This site on a bacterial (S)-ureidoglycine aminohydrolase cupin domain-containing protein asks a binder to cover a mixed surface. A proline-rich loop offers nonpolar rings and backbone carbonyls but few hydrogen-bond donors, while the neighboring strands and loops set leucines among charged side chains. The binder is a nanobody of 112 residues. All structures here are computer models, and every effect on binding is predicted from them rather than measured.

Target sequence: MPNDNAARVLHVSVVDAPLEPAPIPAQDIVSGAPEAFVTLLWRNEEGTLFNGVWHCTPGTFYLDHPDETVAFIEGRATVTPEGGEPVELTAGDAGFFPNGTRVLWEVHETVRKAFHNHDPNGRLLAGG

Starting nanobody: EVQLVESGGGLVQAGGSLRLSCVASGIDISNDLLAWYRQPPGNERDWVATINDSGTAYADSVKGRFTVSRDNAKNTLYLQMNSLEPEDTATYYCWDLFYQIWGQGTLVTVSS

A model of the two together, with the target as the first chain:
Amino acid sequence: MPNDNAARVLHVSVVDAPLEPAPIPAQDIVSGAPEAFVTLLWRNEEGTLFNGVWHCTPGTFYLDHPDETVAFIEGRATVTPEGGEPVELTAGDAGFFPNGTRVLWEVHETVRKAFHNHDPNGRLLAGG
Amino acid sequence: EVQLVESGGGLVQAGGSLRLSCVASGIDISNDLLAWYRQPPGNERDWVATINDSGTAYADSVKGRFTVSRDNAKNTLYLQMNSLEPEDTATYYCWDLFYQIWGQGTLVTVSS
Repeated sequence: MPNDNAARVLHVSVVDAPLEPAPIPAQDIVSGAPEAFVTLLWRNEEGTLFNGVWHCTPGTFYLDHPDETVAFIEGRATVTPEGGEPVELTAGDAGFFPNGTRVLWEVHETVRKAFHNHDPNGRLLAGG
Repeated sequence: EVQLVESGGGLVQAGGSLRLSCVASGIDISNDLLAWYRQPPGNERDWVATINDSGTAYADSVKGRFTVSRDNAKNTLYLQMNSLEPEDTATYYCWDLFYQIWGQGTLVTVSS
């Protein structure tokens, strides 16, 4: 029975997917009361690759990023990597965060994004 | 096979306490986003509490009364429920985000 194990396409609505609360560490919140939410579409068995949808209300906080490719569907944020220049991301933008980057996030308008992460050290909670 | 199994539900009078457990099999849950949900009779499933590596979050209706925790050595998620009210009556489910699986649920009934 060749090809009985053929992969199937997984999918999720980035705009409408139901999401789960994903607490941001209180010590990393700089200002406001940002609330983050996440779901995963897929992950590999090892937990080193994973992707899904992330949503976050306005506020300012730090996140430590694995390699992350991202597309913004909604919202506006300024992201400033430690030692680097601020970048404004808004709906229609794509971005890439290098692994090991501590990033200051300033969410100005509620963000919804699709992401694909690679963490060579194993699974991390997306957006969490 | 990955499995989550809830236990600890039962009948309790208002003002009482219960501790729910959710034991995971087939995976190590110590780095996962884990949540408790509850489904009151005839209603939709409502979020109760979340724990991840960064901390905890609670629904407003349970803040100060419920505490979520985990014991990594026992691969178990807990929900300590104090000062229970009749409105807390529901089937309680645990959820693991990384594996996107639910437990089978444990019924909590709070009598007035």

Numbering runs sequentially along each chain, without antibody conventions. At the outset, the binder's CDR2 lies along the target's P23 and P25, its CDR3 meets the strand around L40 and R43, and its CDR1 reaches R123. Each variant is built on the baseline, the best design up to that point, and compared with it.

The first variant changes G to F at position 55 in CDR2, where the glycine grazes the target's P23. With phenylalanine in place, predicted binding is far weaker than for the baseline. No reliable bound arrangement emerges. The ring may be too large for the space, or the loop may need a backbone shape that it disfavors. The starting design stays.

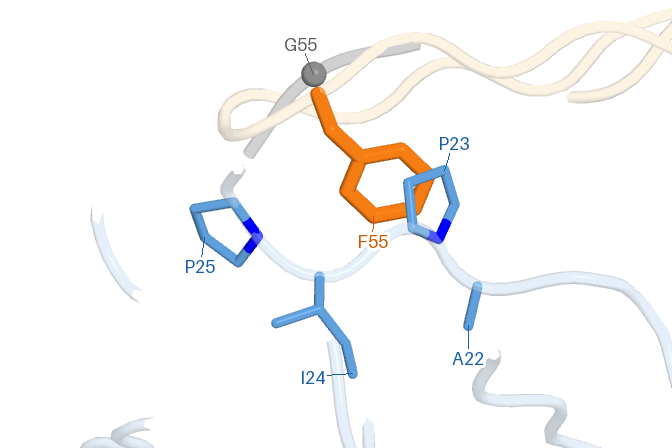
G to F at position 55, laid onto the earlier pose near target P23 and P25, with the old side chain gray, the new one orange and the target blue. Throughout, dashed lines are the polar contacts of just the one model drawn; the text counts only contacts that most of the models share.

Next come N to S at position 31 in CDR1 and Y to L at position 99 in CDR3. The backbone of N31 hydrogen-bonds to the target's R123, and Y99 rests against its R43. Binding is expected to decrease, and the pair is dropped. The placement is uncertain, but leucine lacks the flat face that tyrosine can offer an arginine, which may contribute.

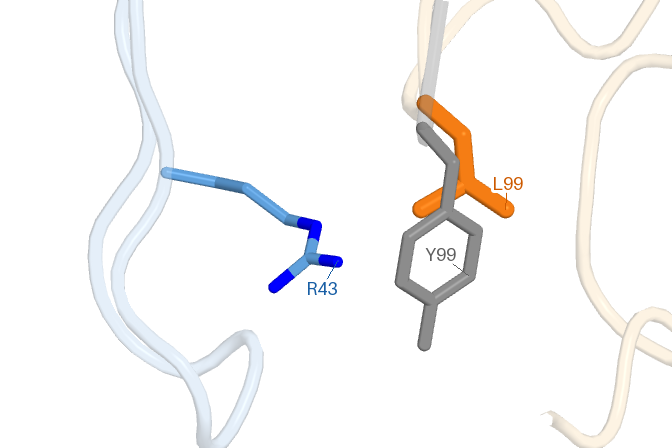
Y to L at position 99, laid onto the earlier pose beside target R43.

Another variant combines N to L at position 52 with F to D at position 98. In CDR2, N52 lies against the target's P23 and hydrogen-bonds to its backbone. In CDR3, F98 contacts the target's L40, R43, G47 and R123, with a backbone hydrogen bond to R43. Bearing these replacements, the binder is predicted to bind less strongly, so neither is kept. The model gives no dependable pose. Leucine has no side-chain hydrogen-bond donor, and nearby arginines may not compensate aspartate for the loss of a ring.

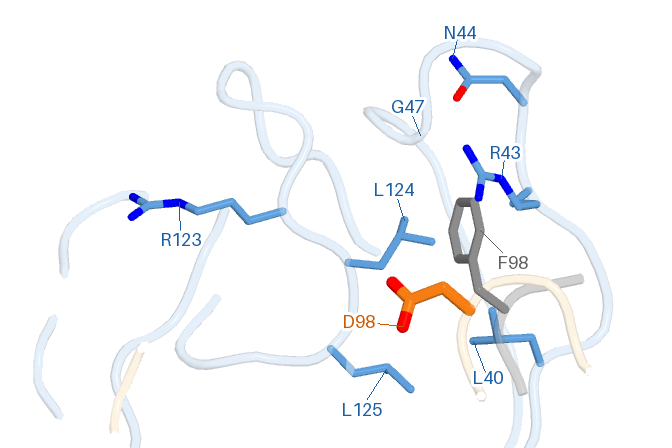
F to D at position 98, with target L40, R43, G47 and R123.

Within CDR3, L to Y at position 97 accompanies F to T at position 98. L97 leans on the target's T39, next to the contacts of F98. The modelled binder holds the target far less firmly, and the baseline stands. With its position unresolved, one can only suspect that a ring at 97 cannot stand in for the one removed at 98.

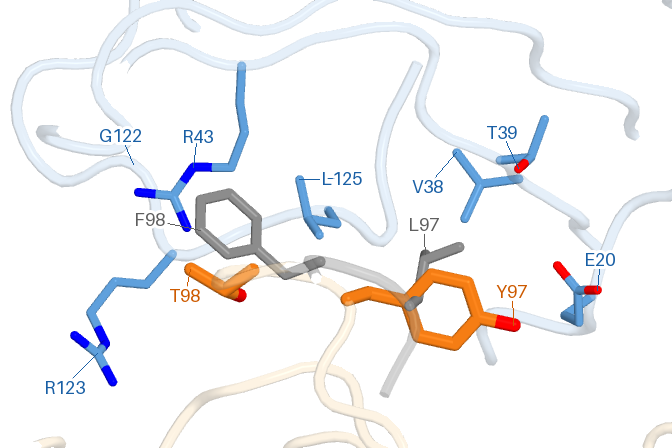
L to Y at position 97 and F to T at position 98, near target T39, R43 and R123.

D to N at position 32 is then paired with L to I at position 97. D32, in CDR1, forms a salt bridge with the target's R123, while L97 touches T39. Together they push predicted binding downward and are set aside. No trustworthy pose results. Neutralizing the charge or moving the branch point toward the backbone could each be responsible.

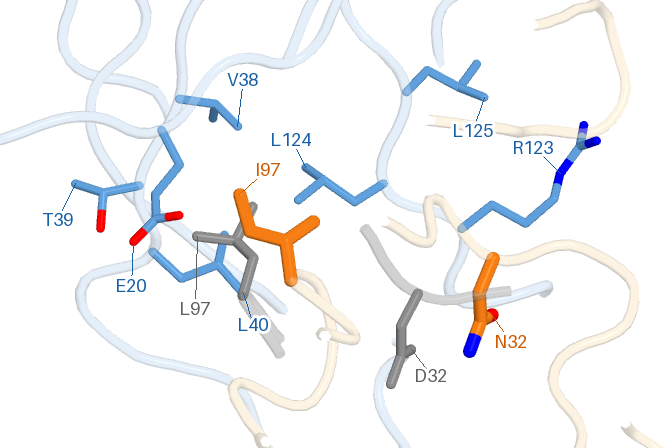
D to N at position 32 and L to I at position 97, near target T39, L40 and R123.

In CDR2, D to Y at position 53 comes with S to V at position 54. D53 has no steady target contact, and S54 sits against the target's P25. With both in place, computed binding is much weaker, leaving the baseline unchanged. The binding geometry is unclear, though the added bulk may crowd the prolines or distort the binder's turn.

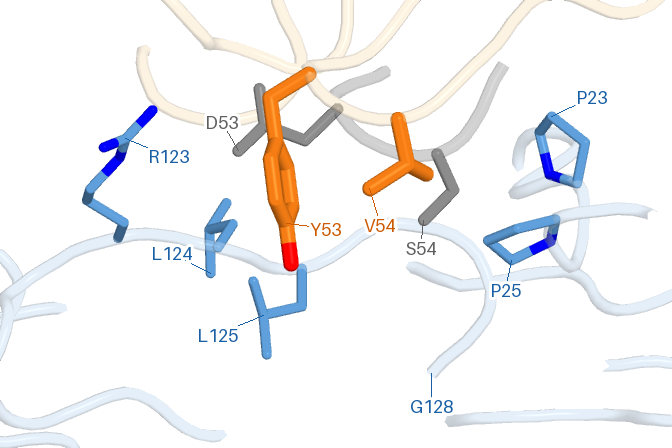
D to Y at position 53 and S to V at position 54, near target P23 and P25.

The next variant makes D to T at position 28 in CDR1 and S to G at position 54. The binder's D28 makes no consistent contact, whereas S54 touches the target's P25. Binding is expected to increase, and this becomes the baseline. T28 brushes the target's R123, G54 lightly skirts P23 through A26, and the binder's N31 loses its hydrogen bond to R123. Such faint contacts hardly explain the gain. Glycine may let the turn settle closer, but its share cannot be separated from that of T28.

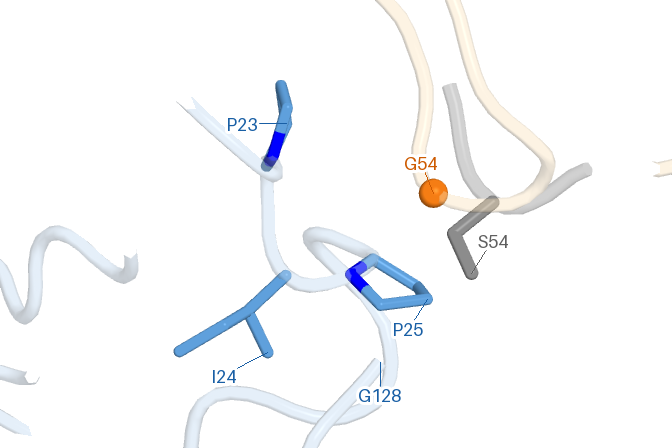
S to G at position 54, beside target P23, I24 and P25.

On this baseline, N to G at position 52 joins G to I at position 54. N52 hydrogen-bonds to the backbone of the target's P23, and G54 skims the same loop. The binder is predicted to bind far less strongly, and both are discarded. The complex is poorly defined; plausibly, one replacement removes an anchor while the other stiffens the turn.

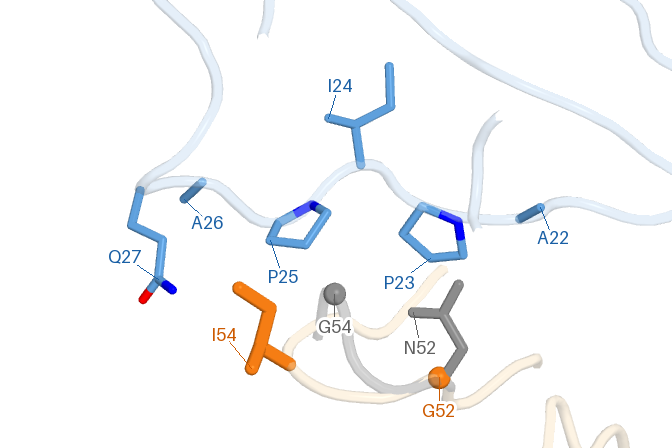
N to G at position 52 and G to I at position 54, along target A22 to Q27.

D to N at position 53 is tried with G to L at position 54. D53 now just reaches the target's P25, beside the light contacts of G54. This binder holds the target much less firmly in the prediction and is not retained. No clear pose is found. Asparagine is close to aspartate in size, so suspicion falls on leucine's bulk, without proof.

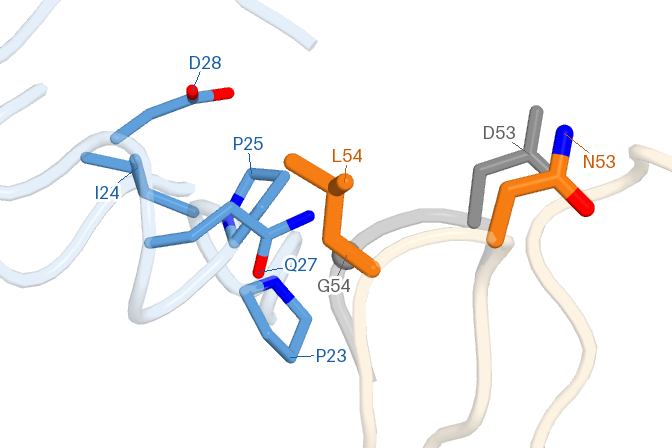
D to N at position 53 and G to L at position 54, laid onto the earlier pose near target P25 and D28.

T to W at position 28 then accompanies G to I at position 54. The old residues make only glancing contacts, with the target's R123 and proline-rich loop respectively. The pair drives predicted binding sharply downward, and the baseline holds. Again the pose is unsettled. Isoleucine at 54 has now fared badly with two different partners, suggesting it is the shared problem.

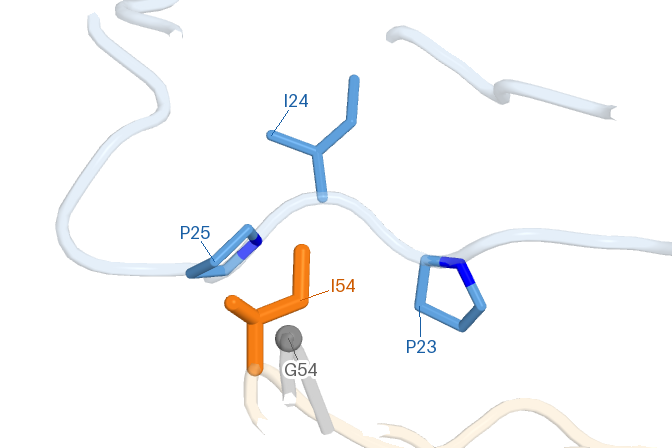
G to I at position 54, laid onto the earlier pose beside target P23, I24 and P25.

A single replacement follows, Q to M at position 100 in CDR3, where glutamine hydrogen-bonds to the backbone of the target's L40. With methionine in place, predicted binding is stronger, making this the baseline. M100 nestles against the target's L40 and W42. The binder's L33, A57 and L97 gain contacts with E20, P21 and L40 respectively, while its W95 and F98 lose packing against E20 and R43. A flexible nonpolar chain seems to suit this hydrophobic patch better than an amide, whose hydrogen bond must compete with water.

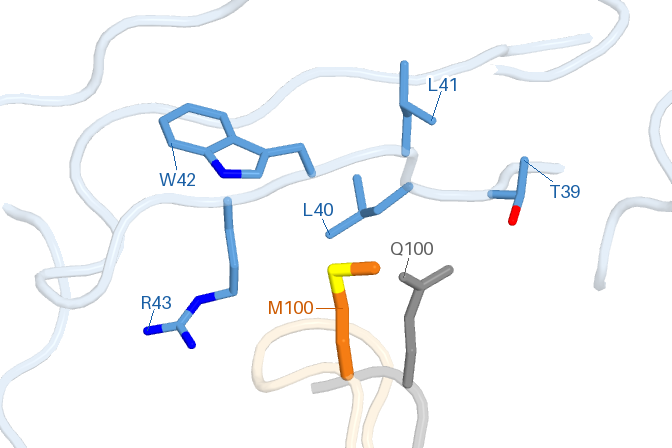
Q to M at position 100, beside target L40 and W42.

Back in CDR2, G to R at position 54 is combined with T to I at position 56. Both old residues lightly touch the target's P23, with G54 also skirting I24 to A26. Binding is expected to fall steeply, so neither carries forward. The model cannot place the binder with confidence. Arginine may be another side chain too large for this turn, although I56 could contribute.

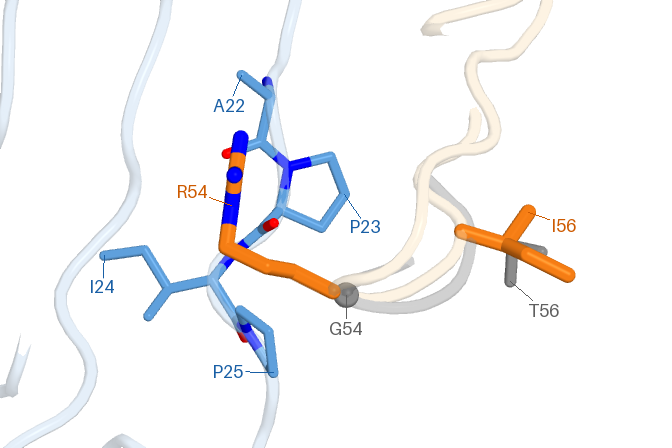
G to R at position 54 and T to I at position 56, laid onto the earlier pose along target A22 to P25.

N to Y at position 52 comes next, with G to A at position 55. N52 contacts the target's P23 and bonds to its backbone, while G55 only grazes it. Bearing both, the binder is predicted to bind more strongly and becomes the baseline. Y52 lies on the target's A22 and hydrogen-bonds to the backbone of L124 and A126, and A55 fits against P23 and P25. The binder's T50 and A57 pick up P23, while L33 lets go of E20 and A57 of P21. Tyrosine appears to bridge two target loops, and a methyl group may fit where phenylalanine did not. Neither replacement is tested alone, so the credit belongs to the pair.

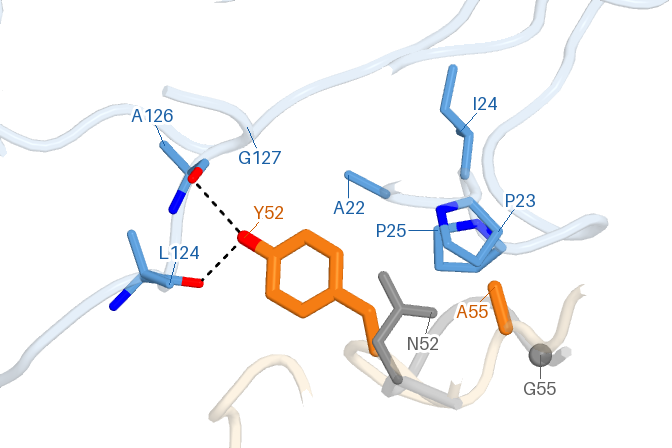
N to Y at position 52 and G to A at position 55, with target A22, P23, P25, L124 and A126.

The following variant changes L to G at position 33 in CDR1 and F to I at position 98. L33 covers the target's A22, and F98 now lies against R43, G47 and L124, keeping its backbone bond to R43. The modelled hold is far less firm, and the pair is rejected. No convincing pose remains, perhaps because nonpolar surface is removed in two places at once.

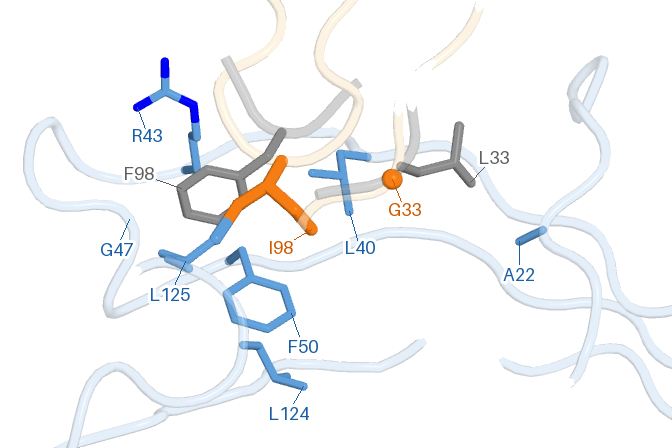
L to G at position 33 and F to I at position 98, near target A22, R43, G47 and L124.

W to Y at position 95 alters a CDR3 residue that hydrogen-bonds to the target's E20. It pushes predicted binding downward, so tryptophan stays. Y95 still touches E20 but makes no hydrogen bond, and the binder's L97 loses its own contact with E20. The indole NH is probably better placed for the carboxylate than the tyrosine hydroxyl.

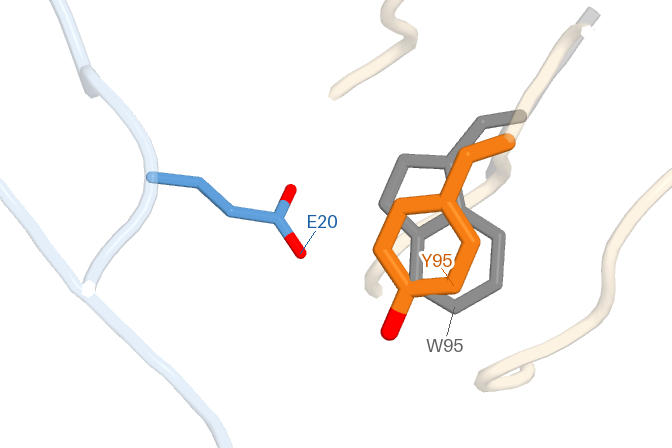
W to Y at position 95, beside target E20.

L to G at position 33 returns, now with F to P at position 98, replacing the residues that cover the target's A22 and its R43, G47 and L124. With these in place, computed binding is far weaker, and the baseline is kept. The arrangement cannot be pinned down. Proline lacks both an aromatic ring and a backbone NH, but the loss of L33 may also matter.

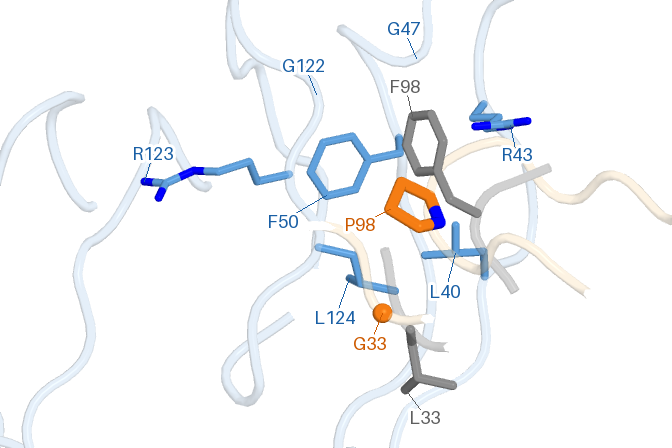
L to G at position 33 and F to P at position 98, near target R43, G47 and L124.

A to S at position 55 is paired with F to Q at position 98. A55 rests on the target's P23 and P25, and F98 on R43, G47 and L124. Binding is expected to decrease greatly, and the variant is dropped. S55 keeps P23 and hydrogen-bonds to the backbone of I24. Q98 keeps the backbone bond to R43, but its packing shifts to L125. The binder's L97 trades E20 for L125, M100 gains R43, and Y52 loses its bond to A126. The new contacts apparently cannot repay the lost nonpolar fit, though the blame cannot be divided.

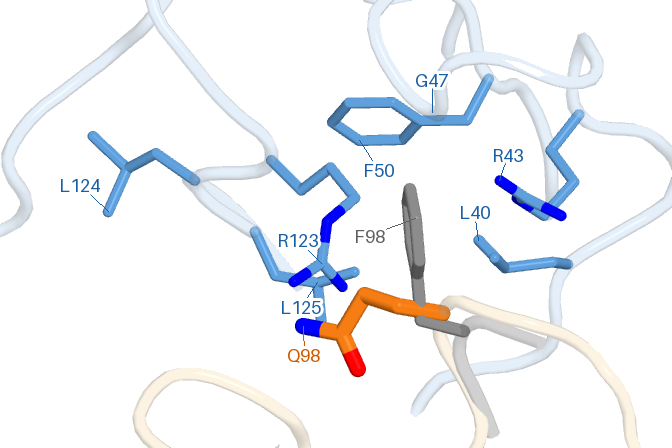
F to Q at position 98, with target R43, G47, L124 and L125.

The best design overall carries D to T at position 28, N to Y at position 52, S to G at position 54, G to A at position 55 and Q to M at position 100. It is predicted to bind far better than the starting nanobody, with a confidently modelled interface.

Final nanobody: EVQLVESGGGLVQAGGSLRLSCVASGITISNDLLAWYRQPPGNERDWVATIYDGATAYADSVKGRFTVSRDNAKNTLYLQMNSLEPEDTATYYCWDLFYMIWGQGTLVTVSS

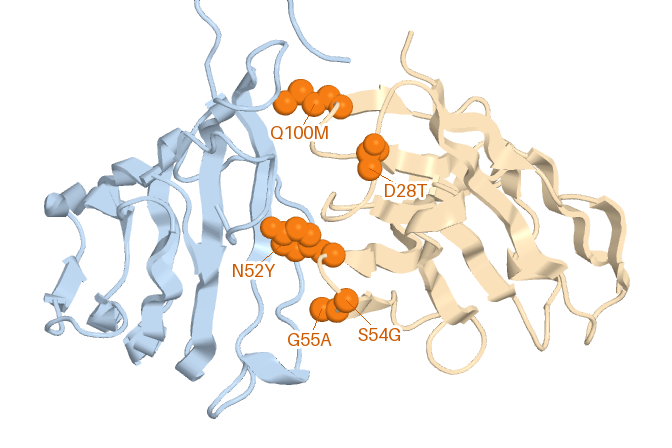
The whole final complex, with the target pale blue, the binder pale orange and the side chains that differ from the start as orange spheres.

The predictions favor a close, largely nonpolar cover over the target's P21 to P25, supplied by the binder's L33, W47, T50, A55 and A57. They favor small residues in the CDR2 turn, glycine at 54 and alanine at 55, beside a tyrosine at 52 that reaches the backbone of the target's L124 and A126. In CDR3, they favor tryptophan at 95 to hydrogen-bond with the target's E20, leucine at 97 and methionine at 100 against L40, tyrosine at 99 against R43, and phenylalanine at 98 among R43, G47 and L124. The binder's D53 touches P25 but lies near the like-charged target D28, a possible liability that no variant isolates. What the predictions most consistently disfavor is bulk at 54 or 55 and loss of the ring at 98, though most of that evidence comes from paired replacements.